A nanobody against ribosomal RNA small subunit methyltransferase D

The surface this nanobody covered was a set of strands, with the helices and loops beside them, on ribosomal RNA small subunit methyltransferase D from a Gammaproteobacteria bacterium. Every structure and effect described here came from computer prediction, and none was measured.

The target sequence: MSAMGGSMDKIIVLDLFSGSGALGLEALSRGASSAVFVEQDRGALSILRGNIELLGAWDKCMVVEDDVFHYLDGNREVFDLALADPPYGTSASVSLVSFFLQKPFARELWLEHRWGEELGTPDIARTRRYGDTALTTLAT

The starting nanobody: EVQLVESGGGLVQAGGSLRLFCAASGFISDYYLAAWLRQAPGKRREWVALIQGNGNTKYADSVKDRFTISRDNAKNTVSLQMNSLKPEDTAIYFCARLDDDRRFLWGQGTQVTVSS

Predicted structure:
């Protein structure tokens, strides 16, 4: 929809568990209008801010120092695309899928996780394998 | 197009207070995210305070318990109350608001200078 007819400047991306911001910044480089990054780790936030500055992208970015689930609970925006790479070895991936199914915060969620992880996704989810990792997409 | 204008900056002694205001020239729903950022000379722009659509607020650790972000929907303004100011709070402060077109609107910034 938004990729048709020059409406790319209205695509807003949510980067959850942002880390260095690689996912959200890549989306901006591919034409997204704006991105919100949610990250609570201070070291990662320092790197993220540095990457935004290096790319001259501050006008398109909002950095939120918060726990992802606390942020999502207070959020009323429906993003066009949410990107997430939660830390391995936690229940964050399963919790994020559950949250999305109950309260969709985006039109699509692209979730990177370990291959073979049980996420509780519905049959309409799509999963692609990349070695030991996988990308699962859910849409509303 | 809606424009944001910051005001309330100035020179203040350490320990003092200032209140910044961010006014919009047209309607912006309080449903959307609003924030204050700052940039000191030679430093990276940093997030200071954020208010979400449901009224939840978050603050950078460096300003927590000293700064308060608030929104006045009747006046279509976002404000930042800054108490117990320190010289390291010296910066240009910028307001940002997400609009209905899913773009961040930015103000021109207002200077805050805290003398020792």
């Amino acid at each position: 929809m938004s990729a048709m007819g020059g409406s790319m400047d209205k695509i807003i991306v949510l980067d959850l568990f942002s880390g260095s911001g690689a996912l959200g910044l890549e989306a901006l480089s591919r034409g997204a209008s704006s991105a919100v990054f949610v990250e609570q780790d201070r070291g990662a936030l320092s790197i993220l801010r540095g990457n935004i500055e290096l790319l001259g992208a501050w006008d398109k970015c909002m950095v939120v120092e918060d726990d992802v689930f606390h942020y999502l609970d207070g959020n009323r925006e429906v993003f066009d695309l949410a990107l997430a790479d939660p830390p391995y070895g936690t229940s964050a991936s399963v919790s994020l899928v559950s949250f999305f199914l109950q309260k969709p915060f985006a039109r699509e969620l692209w979730l990177e996780h370990r291959w073979g992880e049980e996420l509780g996704t519905p049959d309409i989810a799509r999963t692609r394998r990349y070695g030991d990792t996988a990308l699962t997409t859910l849409a509303t | 197009e809606v424009q944001l204008v910051e005001s309330g900056g100035g020179l203040v002694q350490a320990g003092g207070s200032l209140r910044l205001f961010c006014a919009a020239s047209g309607f912006i729903s309080d449903y959307y995210l609003a924030a204050w950022l700052r940039q000191a000379p030679g430093k990276r722009r940093e997030w200071v305070a954020l208010i979400q659509g449901n009224g939840n607020t978050k603050y950078a650790d460096s300003v927590k318990d000293r700064f308060t972000i608030s929104r006045d929907n009747a006046k279509n303004t976002v404000s930042l109350q800054m108490n117990s100011l320190k010289p390291e709070d010296t910066a240009i402060y910028f307001c940002a608001r997400l609009d209905d077109d899913r773009r961040f609107l930015w103000g021109q910034g207002t200077q805050v200078t805290v003398s020792s």

Numbering runs sequentially along each chain rather than following an antibody scheme. Target residues are labelled as such, and all others belong to the binder. In the starting model, CDR1 lay by target Arg76 and Glu77, CDR2 by target Asp66, Tyr71 and Gly74, and CDR3 across target Ile12, Ser34 and Met62. A script chose the mutations, applying each set to the running best, which was initially the starting design.

The first mutant was p.Gly53Arg, in CDR2, where glycine had only grazed target Gly74 and Arg76. The prediction was that it greatly weakened binding, and it was dropped. No reliable pose emerged, so its contacts were unknown. A long, positive side chain may have been hard to accommodate beside a target arginine.

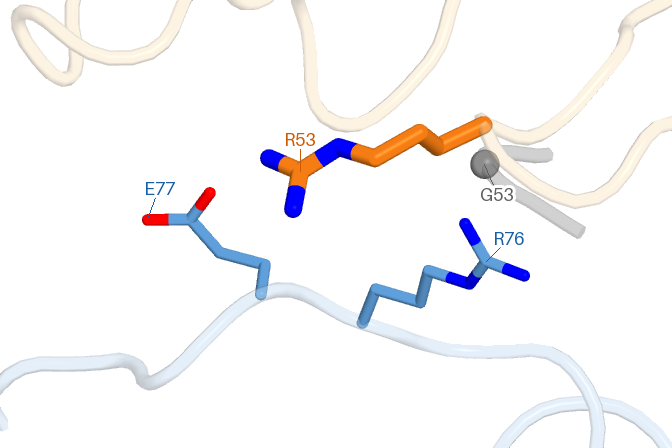
The p.Gly53Arg mutant laid onto the earlier pose near target Arg76 and Glu77, with the old side chain gray, the new one orange and target residues blue. These views use one predicted model apiece and draw its polar contacts as dashes; only those that persist from model to model count as bonds in the text.

In p.Lys58His, CDR2 gave up a lysine that had rested against target Asp66 and formed a salt bridge with it. The modelled interaction gained strength, and this mutant became the running best. Histidine hydrogen-bonded to target Asp66 and packed against both it and target Val64, while Leu50 and Asn54 reached target Met62 and Arg76, respectively. A compact ring offering both a polar bond and a packing surface probably suited this spot better than a flexible charge.

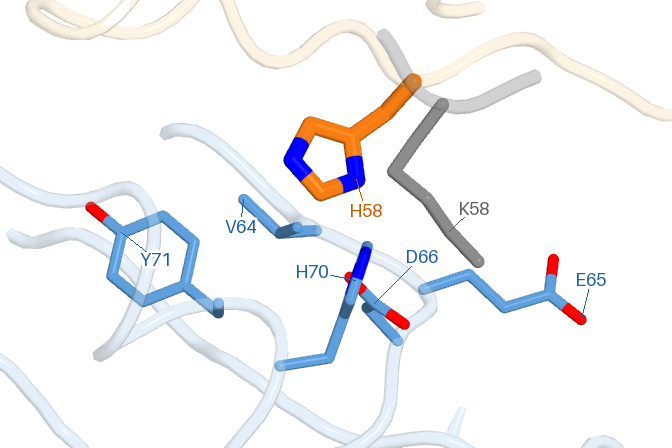
The p.Lys58His site with target Val64, Asp66, His70 and Tyr71.

The CDR1 mutation p.Tyr32Arg replaced a ring that had leaned on target Glu77. Engineered into the running best, it tightened predicted binding and was kept. Arginine formed a salt bridge with that glutamate, and Leu98 also packed against it, although Asn54 lost touch with target Arg76. Pairing opposite charges was the likely benefit.

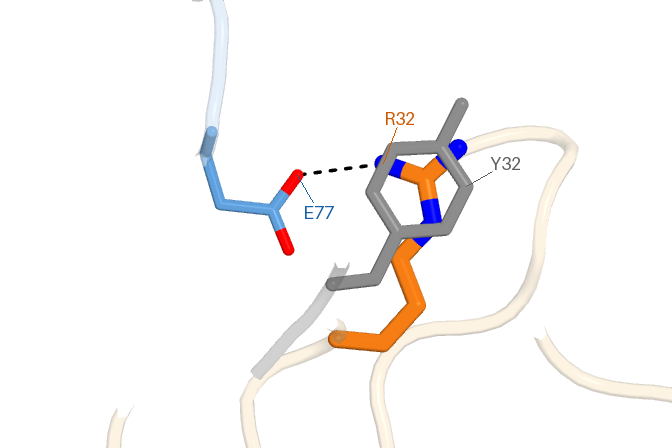
The p.Tyr32Arg site with target Glu77.

The combination p.Tyr31Arg/p.Arg32Ser/p.His58Lys altered a tyrosine resting on target Arg76, the arginine paired with target Glu77 and the histidine bonded to target Asp66. For this mutant, predicted binding deteriorated, and it was set aside. Arg31 still lay against target Arg76 and Lys58 restored its salt bridge, but Ser32 hardly reached target Glu77. Removing two earlier gains plausibly explained the loss, though their shares could not be separated.

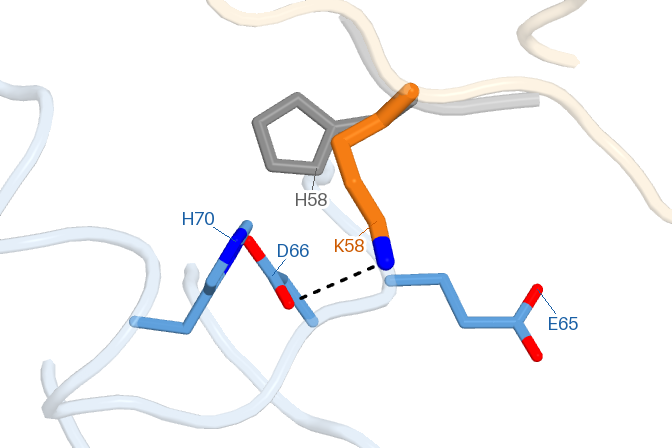
The p.His58Lys site with target Glu65, Asp66 and His70.

Next came p.Tyr31Arg alone, again replacing the CDR1 tyrosine that lay on target Arg76. Its predicted affinity stayed about level with the running best, and it was not adopted. Arginine kept the same packing, and Asn56 picked up target Gly74. Position 31 seemed tolerant, which pointed to the other two mutations as the source of the preceding loss.

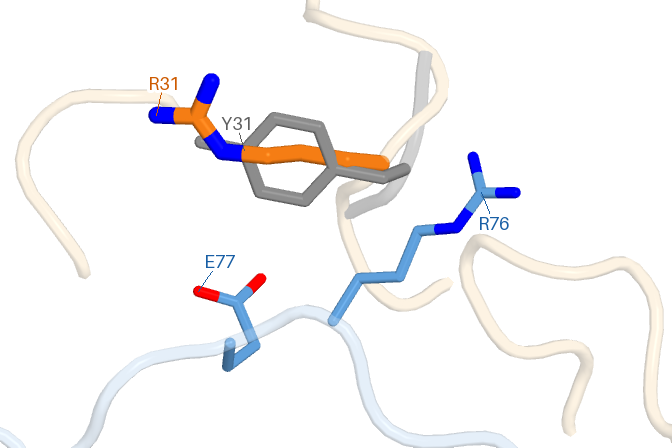
The p.Tyr31Arg site with target Arg76 and Glu77.

With p.Asn54Gly, CDR2 shed a side chain that had pressed against target Gly74. The calculation suggested that this strengthened binding, and the mutation was carried forward. Glycine only brushed target Gly74 and Arg76, while Asn56 now packed on target Gly74. The loop may have settled differently, but the contacts did not clearly explain the gain.

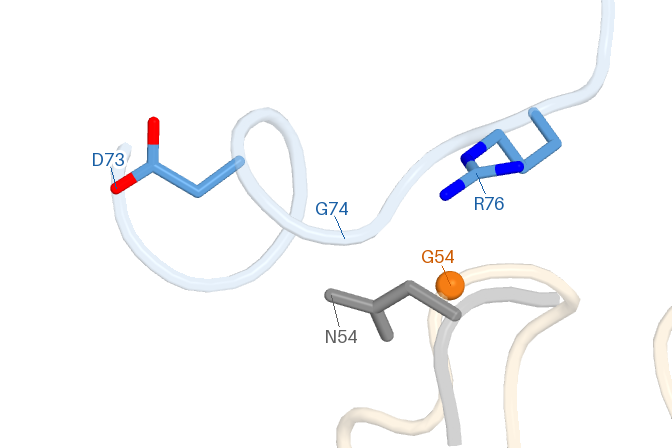
The p.Asn54Gly site with target Asp73, Gly74 and Arg76.

The pair p.Leu33Ile/p.Asp99Thr changed a CDR1 leucine in slight contact with target Val36, Tyr71 and Glu77, and a CDR3 aspartate with no lasting contact. The computed interaction gained strength over the running best, so both were kept. Ile33 hydrogen-bonded through its backbone to target Glu77, while Thr99 remained unengaged. Arg102 gained packing on target Ile11 but lost a hydrogen bond to the backbone of target Val78. Either a repositioned CDR1 or one less negative charge near an acidic patch could have helped.

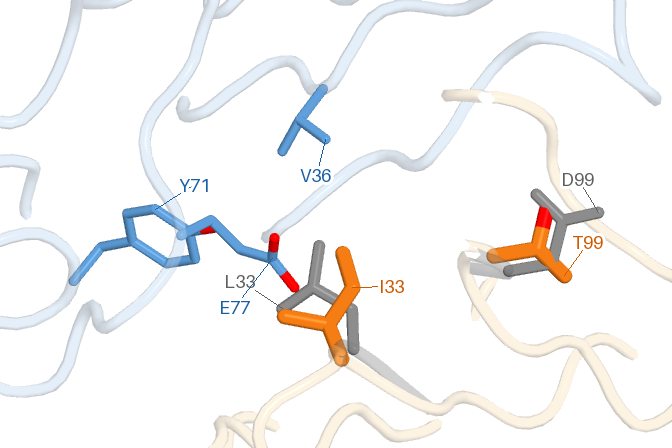
The p.Leu33Ile/p.Asp99Thr mutant with target Val36, Tyr71 and Glu77.

In p.Tyr59Asn/p.Phe104Arg, the outgoing CDR2 tyrosine had skimmed target Glu65, and the CDR3 phenylalanine had lain across target Ser34, Lys60, Cys61 and Met62. Together the mutations sharply loosened predicted binding and were discarded. The model found no dependable arrangement. Placing a charge where a nonpolar ring had covered the target strands was a plausible cause, but neither mutation was tested alone.

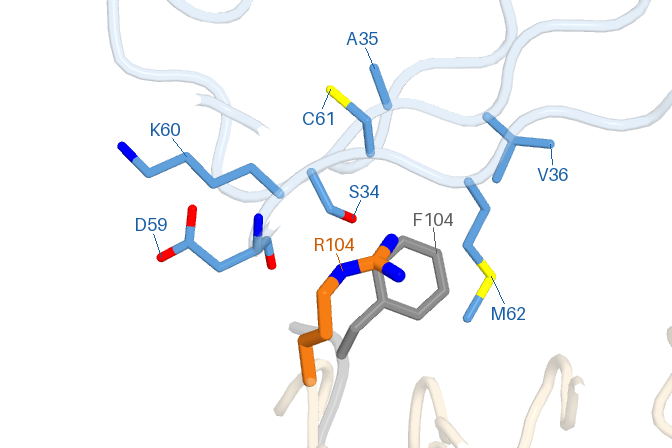
The p.Phe104Arg site with target Ser34, Val36, Lys60, Cys61 and Met62.

The mutation p.Tyr31Gly removed a CDR1 ring that by now only grazed target Arg76 and Glu77. For this mutant, modelled binding persisted essentially unchanged, and the running best stood. Glycine stayed loosely near both residues, and Ile33 gained packing on target Glu77. The tyrosine had apparently contributed little.

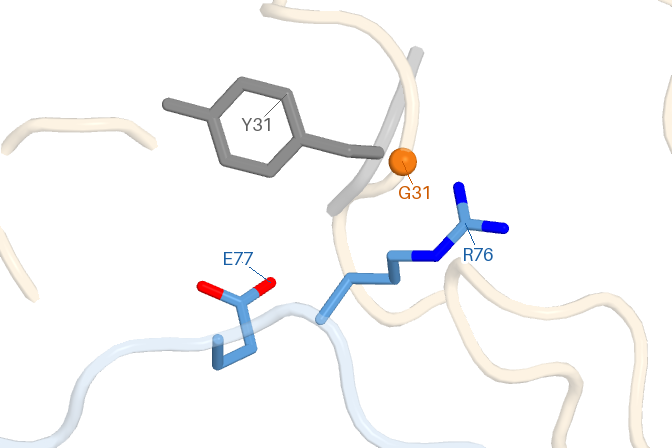
The p.Tyr31Gly site with target Arg76 and Glu77.

In CDR3, p.Leu98Phe enlarged a residue that sat against target Ile12 and Glu77. Predicted affinity sank below the running best, and leucine was retained. Phenylalanine touched the same two residues, but Arg102 lost its packing on target Ile11 and its backbone hydrogen bond to target Ser34. Framework Trp47 also lost a hydrogen bond to the backbone of target Cys61. The larger ring probably kept its own contacts at the expense of others.

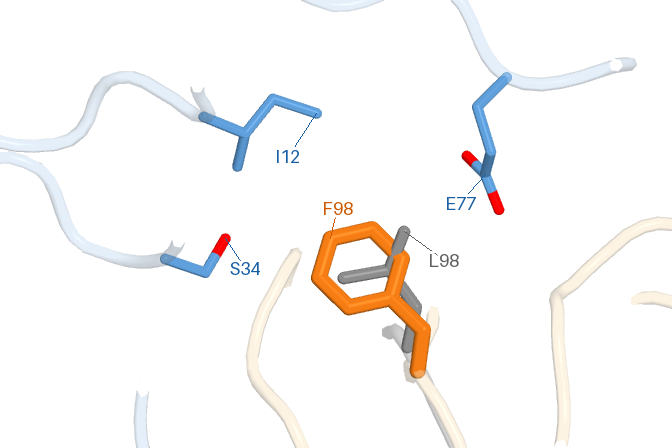
The p.Leu98Phe site with target Ile12, Ser34 and Glu77.

The triple p.Ile28Leu/p.Tyr31Gly/p.Asn56Thr changed a CDR1 isoleucine with no steady contact, the tyrosine grazing target Arg76 and Glu77, and a CDR2 asparagine resting on target Gly74. The prediction was that it strengthened binding, and all three mutations entered the running best. Leu28 stayed unengaged, Gly31 barely reached target Glu77, and Thr56 kept the packing on target Gly74. Elsewhere, Arg103 gained a salt bridge to target Asp9, Arg102 met target Lys10 and Ile33 met target Glu77, while Phe104 left target Lys60. Since p.Tyr31Gly alone had been neutral, the gain presumably needed at least one of the other two.

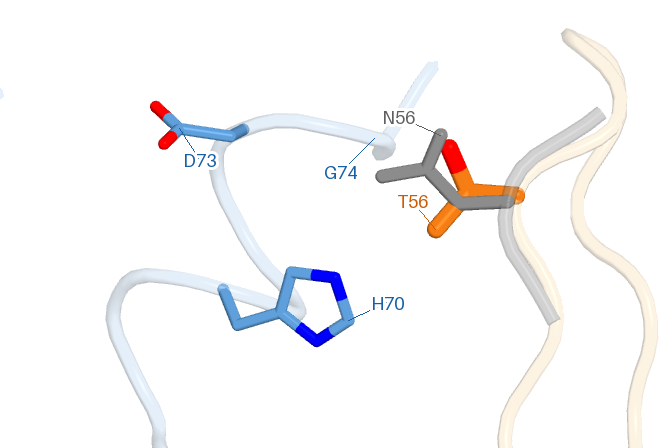
The p.Asn56Thr site with target His70, Asp73 and Gly74.

With p.Leu98Ile, the CDR3 residue lying against target Ile12 and Glu77 kept its size but changed its branching. The modelled interaction lost strength against the running best, and the mutation was dropped. Isoleucine retained only target Ile12. Although Phe104 gained contacts, Thr56 parted from target Gly74 and His58 from target His70. Together with the phenylalanine result, this suggested that position 98 needed leucine's shape as well as its hydrophobicity.

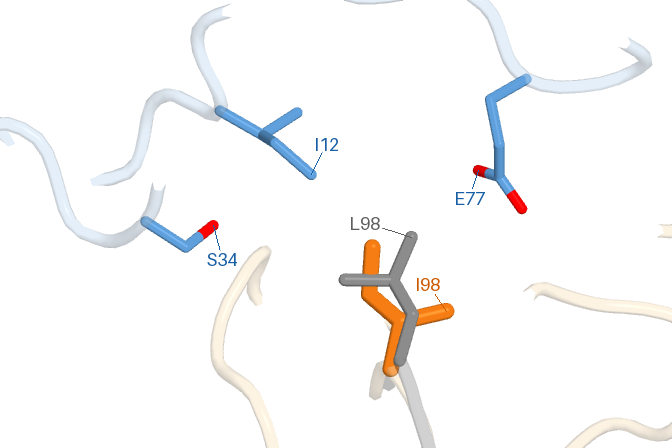
The p.Leu98Ile site with target Ile12, Ser34 and Glu77.

The pair p.Asp30Ser/p.Gly54Asn replaced a CDR1 aspartate with no steady contact and a CDR2 glycine that brushed target Gly74 and Arg76. Engineered into the running best, it roughly preserved predicted binding and was not taken forward. Ser30 remained unengaged, Asn54 packed on both target residues, and Arg103 lost its salt bridge to target Asp9. Glycine's earlier advantage may have depended on its surroundings, or the serine may have offset its loss.

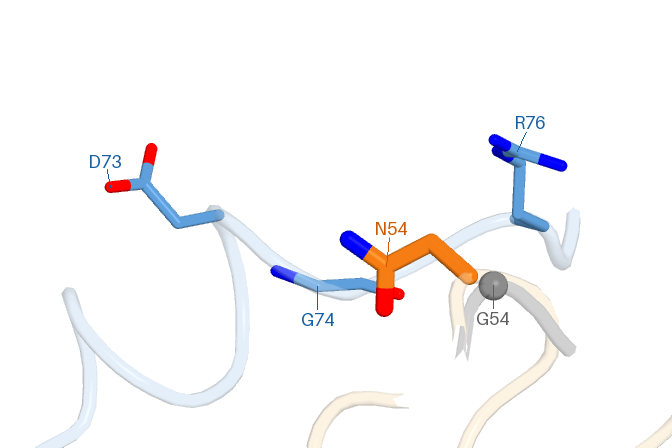
The p.Gly54Asn site with target Asp73, Gly74 and Arg76.

In p.Ile33Tyr/p.Leu98Val, both outgoing residues had packed against target Glu77, and the leucine also against target Ile12. For this mutant, predicted binding deteriorated severely, and it was rejected. No trustworthy pose was obtained. Tyrosine might have crowded CDR1, and valine might have fallen short of leucine's reach, but the two effects could not be told apart.

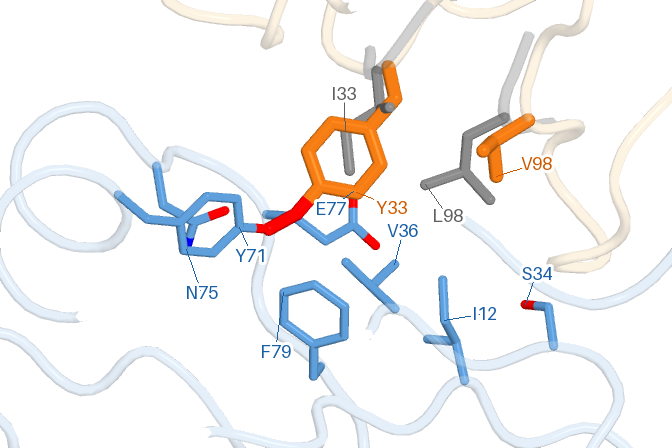
The p.Ile33Tyr/p.Leu98Val mutant with target Ile12, Val36, Tyr71 and Glu77.

The combination p.Gln52Met/p.Gly54Trp/p.Leu98Tyr began with a CDR2 glutamine that hydrogen-bonded to the backbone of target Tyr71 and packed on that residue and target Gly74. It also replaced the glycine near target Gly74 and Arg76 and the leucine on target Ile12 and Glu77. Predicted affinity sank far below the running best, which was retained. There was no credible pose to inspect. Methionine could not reproduce glutamine's hydrogen bonding, and either new ring might have been too bulky.

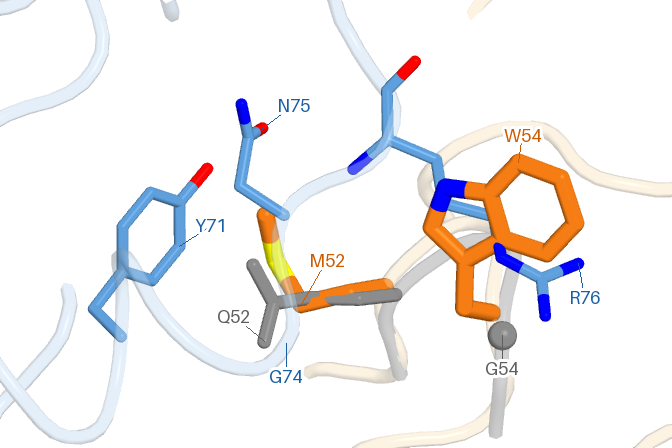
The p.Gln52Met/p.Gly54Trp changes laid onto the earlier pose near target Tyr71, Gly74, Asn75 and Arg76.

In p.Ile33Tyr/p.Ala35Met/p.Arg102Tyr, the two original CDR1 residues had touched target Glu77 and Met62, respectively. The CDR3 arginine had packed on target Lys10 and Ile12, bonded through its backbone to target Ser34, and formed a salt bridge with target Asp80 despite the nearby positive charge of target Arg107. The calculation suggested greatly weakened binding, and the set was discarded. Its placement was too uncertain to assign contacts. Losing the salt bridge and enlarging two interface residues were both plausible causes.

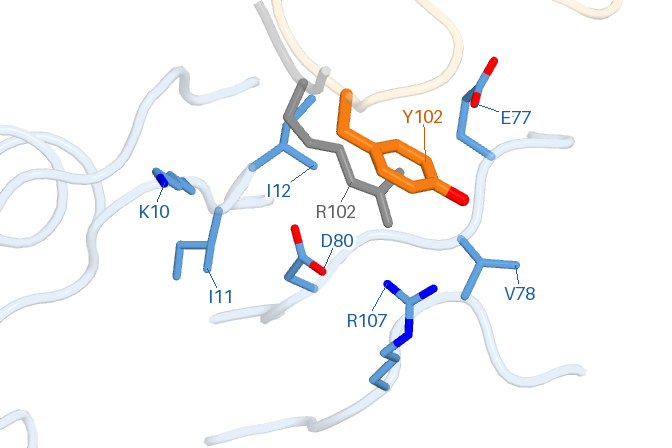
The p.Arg102Tyr site with target Lys10, Ile12, Asp80 and Arg107.

The mutation p.Leu98Phe then recurred on the updated running best, where leucine still lay against target Ile12 and Glu77. The predicted interaction lost a great deal of strength, and leucine stayed. Phenylalanine again kept both contacts, and Gly53 gained a backbone hydrogen bond to target Arg76. However, Thr56, His58 and Arg102 parted from target Gly74, His70 and Lys10, respectively. The ring probably shifted how the whole nanobody sat.

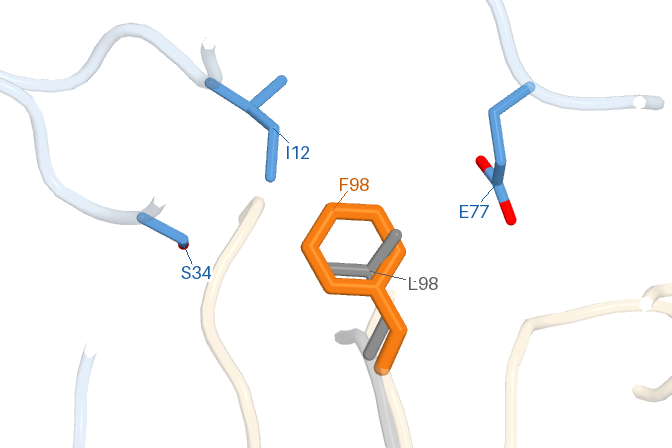
The p.Leu98Phe site in the updated design, with target Ile12, Ser34 and Glu77.

The CDR3 mutation p.Phe104His put a smaller, more polar ring in place of one covering target Ser34, Val36 and Met62. Engineered into the running best, it loosened predicted binding and was not kept. Histidine held target Ser34 and Met62 but exchanged target Val36 for target Lys60 and Cys61. Some contacts formed elsewhere, while the same three packing contacts of Thr56, His58 and Arg102 disappeared. As with arginine earlier, a polar group probably suited this largely nonpolar patch poorly.

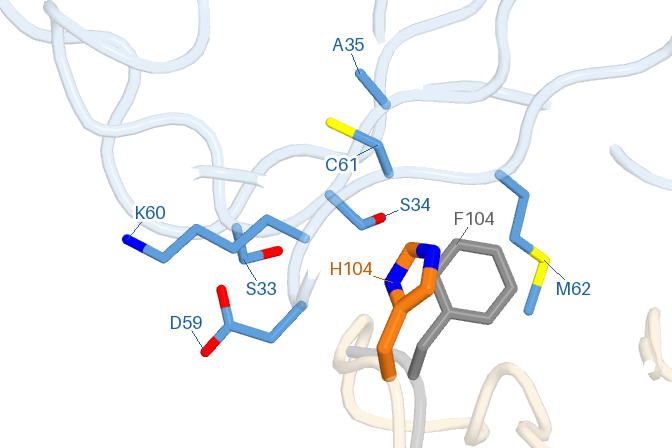
The p.Phe104His site with target Ser34, Lys60, Cys61 and Met62.

The best design overall was therefore p.Ile28Leu/p.Tyr31Gly/p.Tyr32Arg/p.Leu33Ile/p.Asn54Gly/p.Asn56Thr/p.Lys58His/p.Asp99Thr. It was predicted to bind far better than the start, with a confidently modelled interface.

Its sequence: EVQLVESGGGLVQAGGSLRLFCAASGFLSDGRIAAWLRQAPGKRREWVALIQGGGTTHYADSVKDRFTISRDNAKNTVSLQMNSLKPEDTAIYFCARLTDDRRFLWGQGTQVTVSS

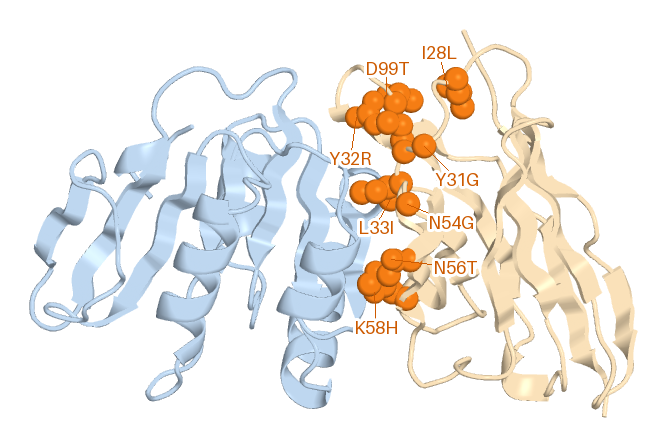
The whole final complex, with the target pale blue, the binder pale orange and side chains that differ from the start as orange spheres.

The predictions favored a closely fitted nonpolar center: leucine at 98 against target Ile12 and Glu77, and phenylalanine at 104 over target Val36 and Met62. Framework Trp47 and Trp106, never varied, added packing around target Trp58 and Met62 and hydrogen bonds to the target backbone. Around this center, the models preferred arginine at 32 for target Glu77 and histidine at 58 for target Val64, Asp66, His70 and Tyr71. They also placed Gln52 against target Tyr71 and paired Arg102 and Arg103 with target Asp80 and Asp9, though none of these three was tested alone. Position 31 was permissive, and position 54 accepted glycine or asparagine.

The predictions argued against reshaping Leu98, putting a polar side chain at 104 or placing arginine at 53. Large rings at 33 and 54 also looked unfavorable, although they appeared only alongside other mutations.